# A nanobody on the helices of a tail fiber assembly protein

The surface covered by this nanobody was almost entirely helical. One stretch offered methionine, alanine and leucine side chains, interspersed with an aspartate, a serine and glutamines, while a neighboring helix added more leucines and a pair of aspartates. The target was a tail fiber assembly protein from Enterobacterales, possibly a single domain of it.

Target sequence: DKWDGEKWVTDTEAQHGTAVEAAEAQRQSLIDAAMASISLIQLKLQAGRKPTQAETTRLNAVLDYIDAVTATDTSTAPDVIWPELPEA

Starting nanobody: QVQLVESGGGLVQPGGSLRLSCAASGFGIRYYPMYWVRQPPGKGLEWVSGISHDGSETIYADSVEGRFTIIRDNDKKMVYLQMTSLKTEDTAVYYCAKGYYMFYRDLVYYEGQGTQVTVSS

Predicted starting complex, target first:
């Protein structure tokens, strides 16, 4: 709420700003969870091991998901539609 | 913002031991693999060890396997490198690194200033 000089009124810009902040926190949470889901694959690649076909497919699917989450427009909060994480 | 602060380096004799520490802040460490890399004098960066986000898997460079142990404590936001049986070849600045995706799927990124390890008689 904000004071308009006479009374307290709903601050629509503040409500939208709060919704955007929540959506951006959700974006980071989705990215974090996706990164955890491929943590072992990333570790193996860094150690120089060749990934299996299944691992390569999974890695690319999760990275594509992260790209989509990163690109999602949060200015439409609270009406944000998030991509779904591919199933293992 | 992401910060990684390494410590615990020093001067030791061959055969000695050291434990390096990395204090992490500004990100959810428990979701990311973490790594140690090192830069020997006059050389490029060399990957040393990595540990998965939950600590269930560890991998080591051949040159340190059996001598170094990577450890994480997600509650304290710490990563450690326990080094034993140190050799003069282990002399380097050691850096802690976070797994990172942004640069065209480059999975290693370092943020700290490093900690010097010198193994000498």
């Amino acid at each position: 709420d904000k004071w308009d000089g006479e009374k307290w009124v709903t601050d629509t810009e503040a409500q939208h700003g709060t919704a955007v902040e929540a959506a951006e926190a959700q974006r980071q949470s989705l990215i974090d969870a996706a990164m955890a889901s491929i943590s072992l694959i990333q570790l193996k690649l860094q150690a120089g091991r060749k990934p299996t076909q299944a691992e390569t497919t999974r890695l690319n699917a999760v990275l594509d998901y992260i790209d989509a989450v990163t690109a999602t427009d949060t200015s439409t909060a609270p009406d944000v539609i998030w991509p779904e994480l591919p199933e293992a | 913002q992401v910060q990684l602060v390494e410590s615990g380096g020093g001067l030791v004799q061959p055969g000695g031991s050291l434990r390096l520490s990395c204090a992490a802040s500004g990100f959810g460490i428990r979701y990311y693999p973490m790594y140690w890399v090192r830069q020997p004098p006059g050389k490029g960066l060399e990957w040393v060890s990595g540990i998965s986000h939950d600590g269930s898997e560890t991998i080591y460079a051949d040159s340190v396997e059996g001598r170094f142990t990577i450890i994480r404590d997600n509650d304290k936001k710490m990563v450690y490198l326990q080094m034993t049986s140190l050799k003069t070849e282990d002399t380097a600045v050691y850096y802690c690194a976070k797994g990172y995706y942004m640069f065209y799927r480059d999975l290693v990124y370092y943020e700290g200033q490093g900690t010097q390890v010198t193994v000498s008689s």

All structures and binding effects described here were computed, and none were measured. Residues are numbered sequentially along each chain, without an antibody numbering scheme. Each variant was made from and compared with the best design so far, called the parent.

## CDR1 and the strands around CDR2

The first variant was p.Tyr31Arg + p.Gly50Tyr. In the binder's first loop, CDR1, Tyr31 rested against target Asp32 and Ala36 and shared a backbone hydrogen bond with the latter. Binder Gly50 only grazed target Leu43.

The pair was disfavored by the calculation, which found no reliable bound arrangement. Losing the ring at position 31 or crowding position 50 could each have been responsible.

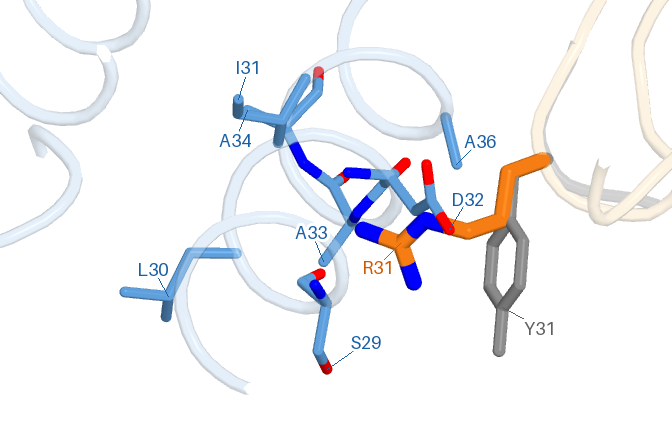
The p.Tyr31Arg change is overlaid on the parent's pose near target Asp32 and Ala36, with the old side chain gray, the new one orange and target residues blue. Dashes in these pictures mark polar contacts in a single prediction; a bond that most other predictions lack is treated as absent in the text.

Just past CDR1, p.Tyr35Arg replaced a binder ring that lay against target Leu43 and Gln46. This change was predicted to impair binding. The arginine's contacts could not be established, but a flexible, charged side chain was probably a poor cover for the leucine.

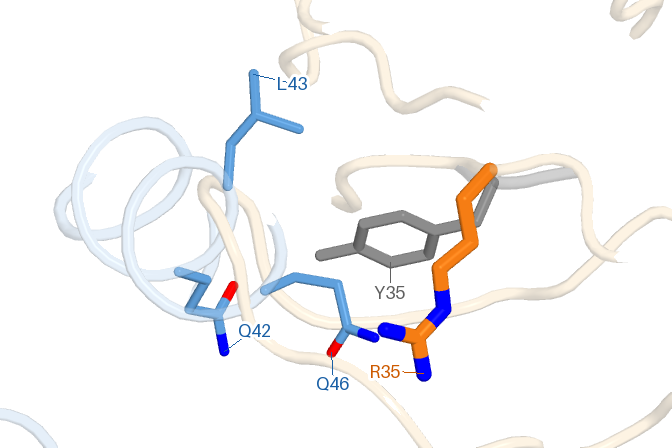
Target Gln42, Leu43 and Gln46 appear with p.Tyr35Arg, placed on the parent's pose.

With p.Gly50Asp + p.Glu57Val, the CDR2 region gained an acid near target Leu43 and gave up the glutamate that leaned on target Leu40. The variant was expected to be a weaker binder, and its placement was uncertain. Burying a carboxylate beside a leucine may have been costly, or valine may have been too short to stand in for glutamate.

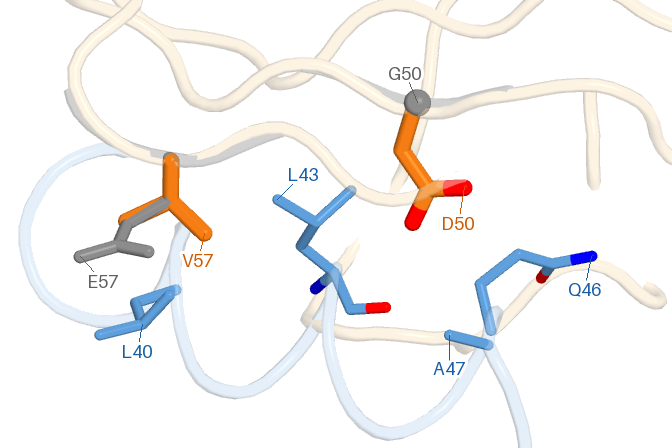
The changes p.Gly50Asp + p.Glu57Val are superimposed on the parent beside target Leu40, Leu43, Gln46 and Ala47.

Binder Ile51, at the start of CDR2, made only glancing contact with target Leu43, and p.Ile51Tyr put an aromatic ring there. By the model, the result was less likely to bind. No dependable complex emerged. With so little direct contact at stake, the ring's bulk may have disturbed the nanobody's own loop.

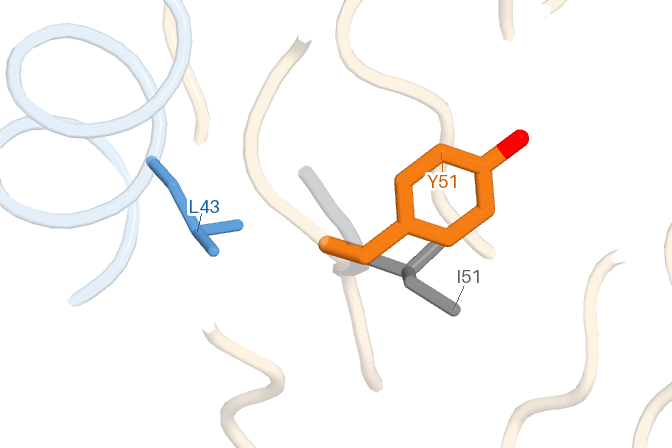
Target Leu43 is shown with p.Ile51Tyr, set in the parent's pose.

## CDR3 and the middle of the site

In CDR3, p.Tyr101Met + p.Leu107Ile altered a binder tyrosine that touched target Ile66 and a leucine that brushed target Gln46. The combination was computed to be unfavorable and gave no trustworthy pose. Both replacements were hydrophobic, so shape may have mattered: methionine lacks a flat ring, and isoleucine branches closer to the backbone than leucine.

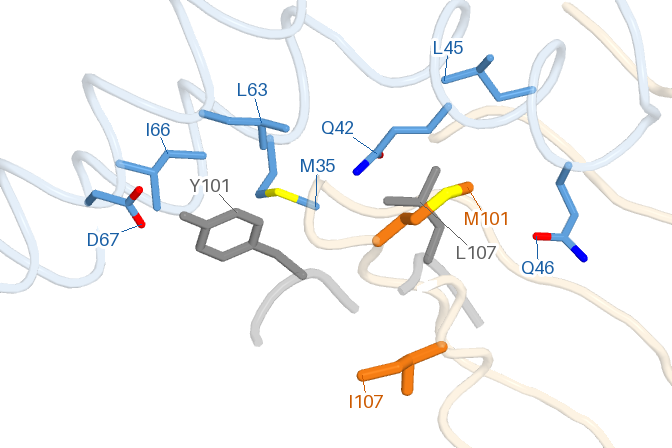
An overlay on the parent shows p.Tyr101Met + p.Leu107Ile among target Met35, Gln42, Gln46, Leu63 and Ile66.

The variant p.Pro33Ala + p.His53Asp affected the middle of the site. Binder Pro33 sat against target Gln42, while His53 contacted target Ala36 and Ser39, with hydrogen bonds to the serine that included a backbone link.

The calculation disfavored it and left the new contacts unresolved. Aspartate may have been unable to reproduce the histidine's packing and bonding, and alanine may have loosened CDR1.

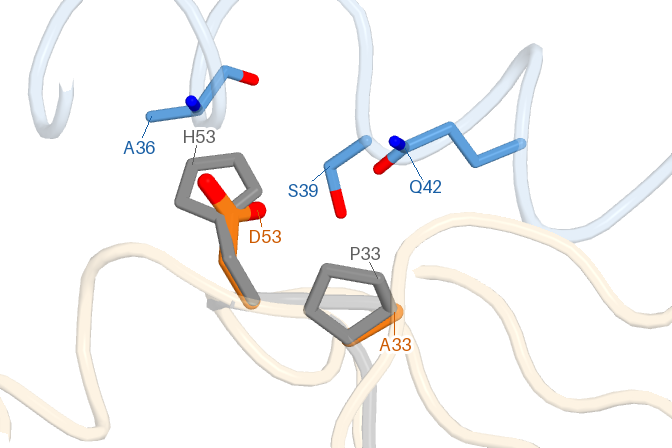
Target Ala36, Ser39 and Gln42 accompany p.Pro33Ala + p.His53Asp, drawn in the parent's pose.

Two binder side chains were shortened in p.His53Ser + p.Glu57Asp: the histidine bonded to target Ser39 and the glutamate lying on target Leu40. Weaker binding was predicted, with no convincing bound geometry. Both positions stayed polar, which suggested that reach or shape mattered at one or both.

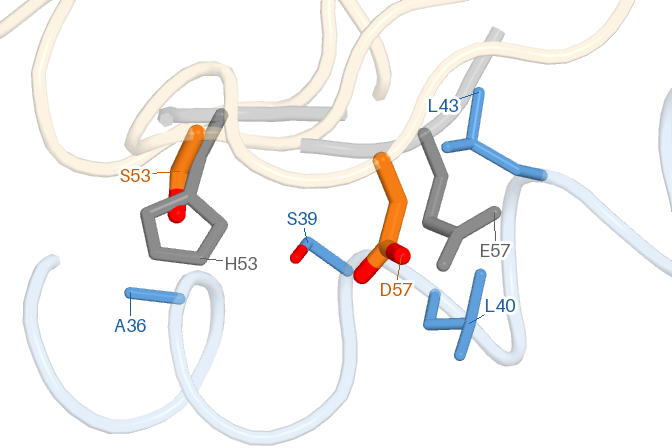
A close-up shows p.His53Ser + p.Glu57Asp with target Ala36, Ser39, Leu40 and Leu43.

In p.Pro33Ala + p.Arg105Pro, the proline next to target Gln42 was replaced along with a CDR3 arginine. Binder Arg105 had hydrogen-bonded to target Asn60, lain along Leu63 and formed salt bridges with Asp64 and Asp67.

These changes were predicted to impair binding, and the nanobody could not be placed reliably. Removing the positive partner of an acidic patch was a plausible cause, though neither change was tested alone.

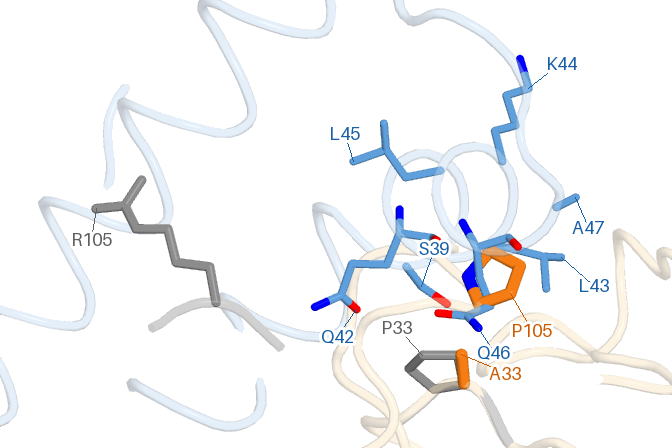
Mapped onto the parent, p.Pro33Ala + p.Arg105Pro is shown with target Ser39 and Gln42 through Ala47.

## Around target Leu40 and Leu43

The pair p.Glu57Asp + p.Thr58Ile shortened the binder acid on target Leu40 and replaced a threonine that skimmed target Leu43. The model rated this variant less likely to bind, without settling on a pose. Aspartate offers less carbon surface to a leucine than glutamate does, although the isoleucine could also have been at fault.

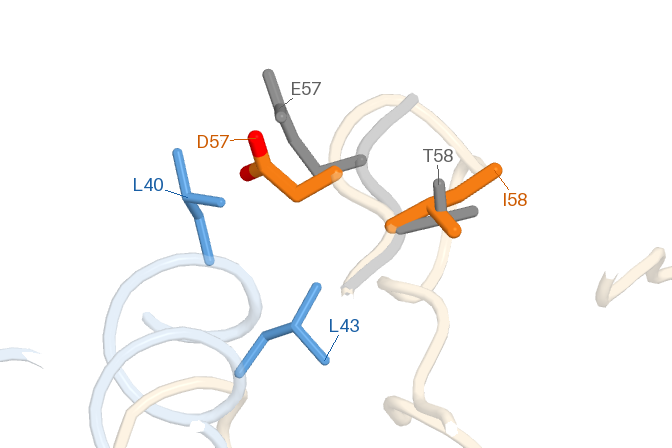
Target Leu40 and Leu43 are drawn beside p.Glu57Asp + p.Thr58Ile, overlaid on the parent.

Next came p.Pro33Thr + p.Ile59Glu. Binder Pro33 adjoined target Gln42, and binder Ile59 nestled among target Leu43, Lys44 and Ala47. The outcome was computed to be unfavorable, with no clear interface to inspect. Despite the nearby lysine, glutamate probably suited this largely nonpolar spot poorly, and losing the proline may have contributed.

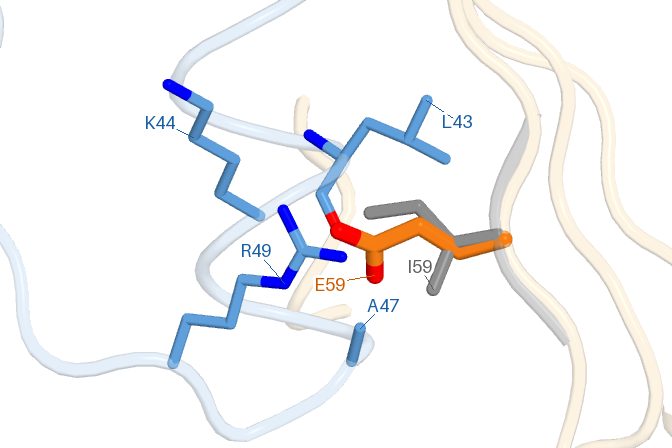
The p.Ile59Glu change is placed on the parent's pose near target Leu43, Lys44, Ala47 and Arg49.

On its own, p.Glu57Lys reversed the charge of the binder residue resting on target Leu40. This variant was expected to bind more weakly. Its contacts remained uncertain, but since lysine is also long, the charge may have been the problem, perhaps through repulsion from target Lys44.

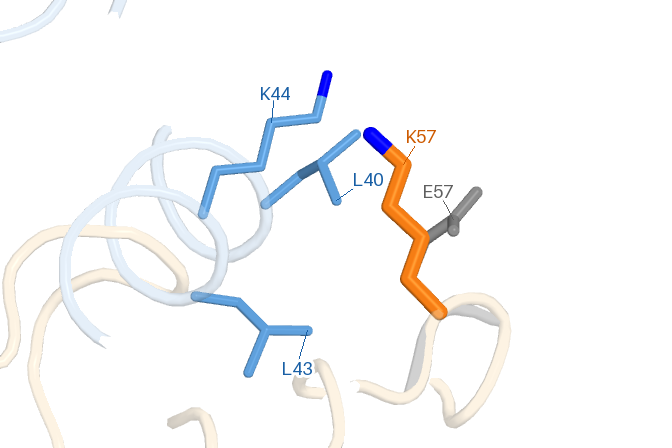
Superimposed on the parent, p.Glu57Lys appears with target Leu40, Leu43 and Lys44.

## The CDR1 and CDR2 loops

Binder Tyr32 formed a hydrogen bond with target Asp32 and pressed against target Met35. Its replacement, p.Tyr32Ile, was disfavored by the calculation, so the starting design remained the parent. No reliable complex was obtained. Isoleucine has neither a hydroxyl nor a ring, and likely could not serve both target residues.

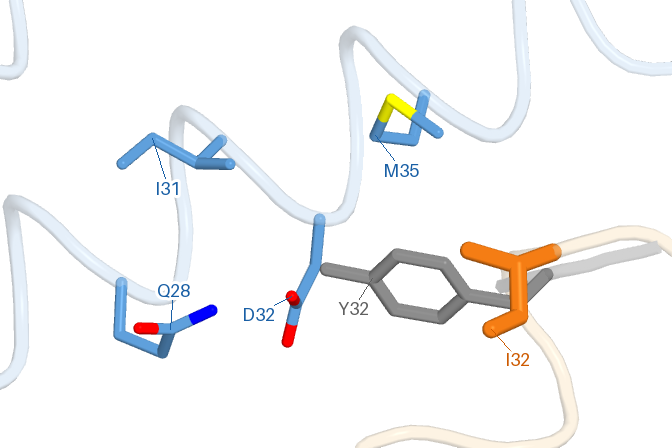
Target Gln28, Ile31, Asp32 and Met35 are shown around p.Tyr32Ile in the parent's pose.

The change p.Ile51Asn put a small polar side chain at the binder position that had only glancing contact with target Leu43. It was predicted to improve binding greatly, and the variant became the parent.

Asn51 still scarcely reached the leucine. The gains appeared in CDR3, where binder Tyr101 now met target Met35 and binder Leu107 made a backbone hydrogen bond to target Gln46. Local contacts did not explain so large an effect. Asparagine, unlike the bulky tyrosine tried earlier, may have let the loops settle more favorably.

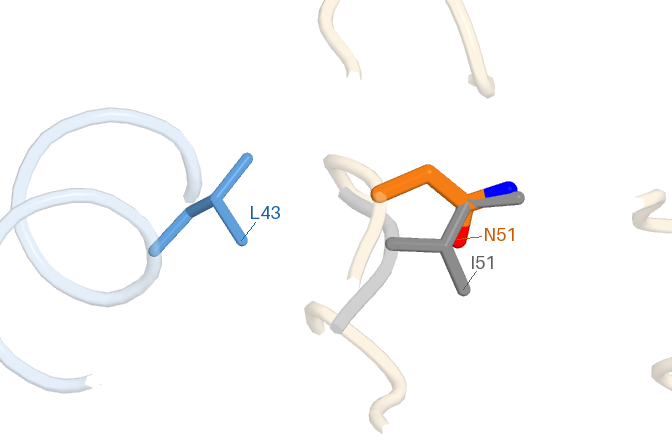
A close-up shows p.Ile51Asn beside target Leu43.

With Asn51 in place, p.Tyr32Asn + p.His53Tyr replaced the binder ring touching target Asp32 and Met35, along with the histidine at target Ala36 and Ser39. By the model, this variant was far less likely to bind, and it was set aside with no dependable pose. Asparagine may have been too short at one site, or tyrosine too large at the other.

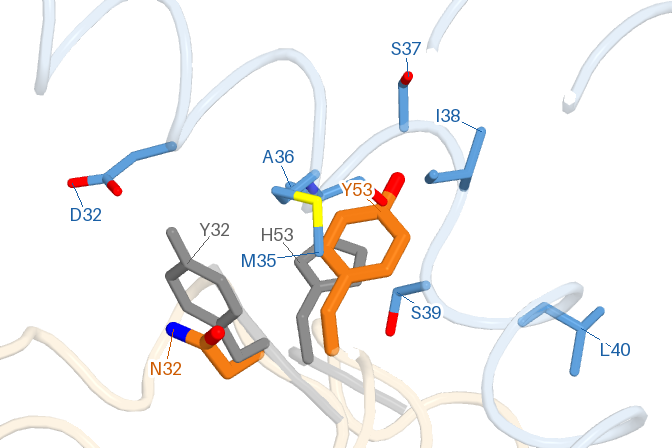
The changes p.Tyr32Asn + p.His53Tyr are overlaid on the parent near target Asp32, Met35, Ala36 and Ser39.

Two small binder residues grew in p.Gly50Arg + p.Ser52Thr. Both had lightly touched target Leu43, and Ser52 also grazed target Ser39. The calculation strongly disfavored the pair, leaving the parent unchanged and the new contacts undetermined. Every replacement of Gly50 had now fared poorly, consistent with limited room there, though each came with a second change.

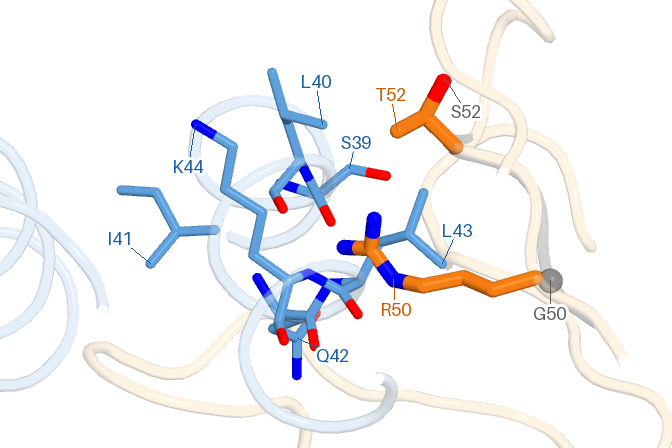
Target Ser39 through Lys44 accompany p.Gly50Arg + p.Ser52Thr, placed on the parent's pose.

## The rim and CDR3

The variant p.Gly28Asn + p.Met102Asp changed binder residues in CDR1 and CDR3 that had no persistent contact with the target. It was expected to be a stronger binder, and both changes were carried forward.

Neither new residue engaged the target steadily, but contacts shifted elsewhere. Binder Tyr101 gained packing against target Gln42 while losing its contact with Ile66 and its hydrogen bond to Asp67. At target Gln46, binder Leu107 traded its backbone hydrogen bond for packing, and binder Tyr109 added a hydrogen bond. The benefit was presumably indirect and could not be assigned to either change.

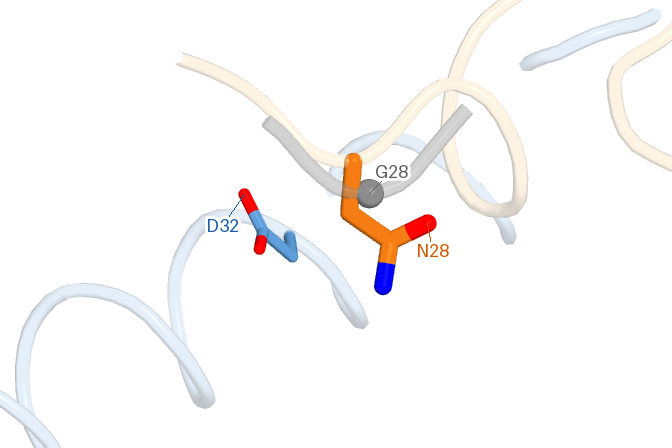
The p.Gly28Asn change is shown with target Asp32.

In this parent, binder Tyr101 lay among target Met35, Gln42, Leu59 and Leu63, and p.Tyr101Phe removed its hydroxyl. The change was computed to be favorable and was kept.

Phe101 retained those neighbors and added target Leu45, which binder Leu107 now reached too, although binder Tyr109 lost its hydrogen bond to target Gln46. The mostly hydrophobic pocket probably preferred a ring with no polar group to bury. A preference for a ring also fitted the earlier variant containing methionine here.

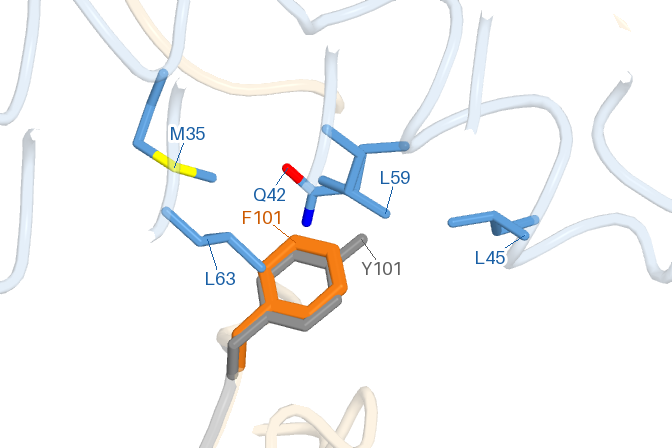
Target Met35, Gln42, Leu45, Leu59 and Leu63 surround p.Tyr101Phe.

## The whole interface

The best design carried p.Gly28Asn + p.Ile51Asn + p.Tyr101Phe + p.Met102Asp. It was predicted to be a far stronger binder than the start, and its interface was modelled with confidence.

Final nanobody: QVQLVESGGGLVQPGGSLRLSCAASGFNIRYYPMYWVRQPPGKGLEWVSGNSHDGSETIYADSVEGRFTIIRDNDKKMVYLQMTSLKTEDTAVYYCAKGYFDFYRDLVYYEGQGTQVTVSS

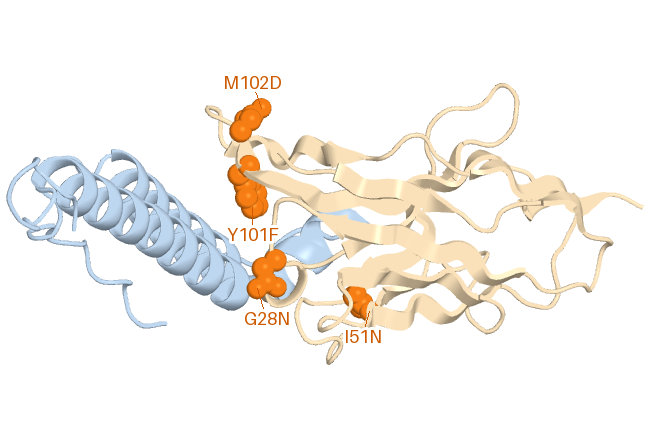
The final complex shows the target in pale blue and the binder in pale orange, with side chains that differ from the start as orange spheres.

Against this target, the predictions favored a nonpolar aromatic ring at binder position 101, with Leu107 beside it, and retained Arg105 opposite target Asp64 and Asp67. Binder Tyr31, Tyr32, Pro33 and His53 supplied packing and hydrogen bonds from target Asp32 to Gln42. Binder Tyr35, Trp47, Ile59 and Tyr109 laid aromatic or aliphatic surface over the area around target Leu43, Gln46 and Ala47, while binder Glu57 covered target Leu40.

Away from the close contacts, the model preferred asparagine at binder position 51, and Asn28 and Asp102 as a pair. The clearest things to avoid in the binder, each tested alone, were arginine at 35, lysine at 57, isoleucine at 32 and tyrosine at 51. Paired changes also argued, less directly, against enlarging Gly50, putting an acid at 59, or replacing Pro33, His53 or Arg105.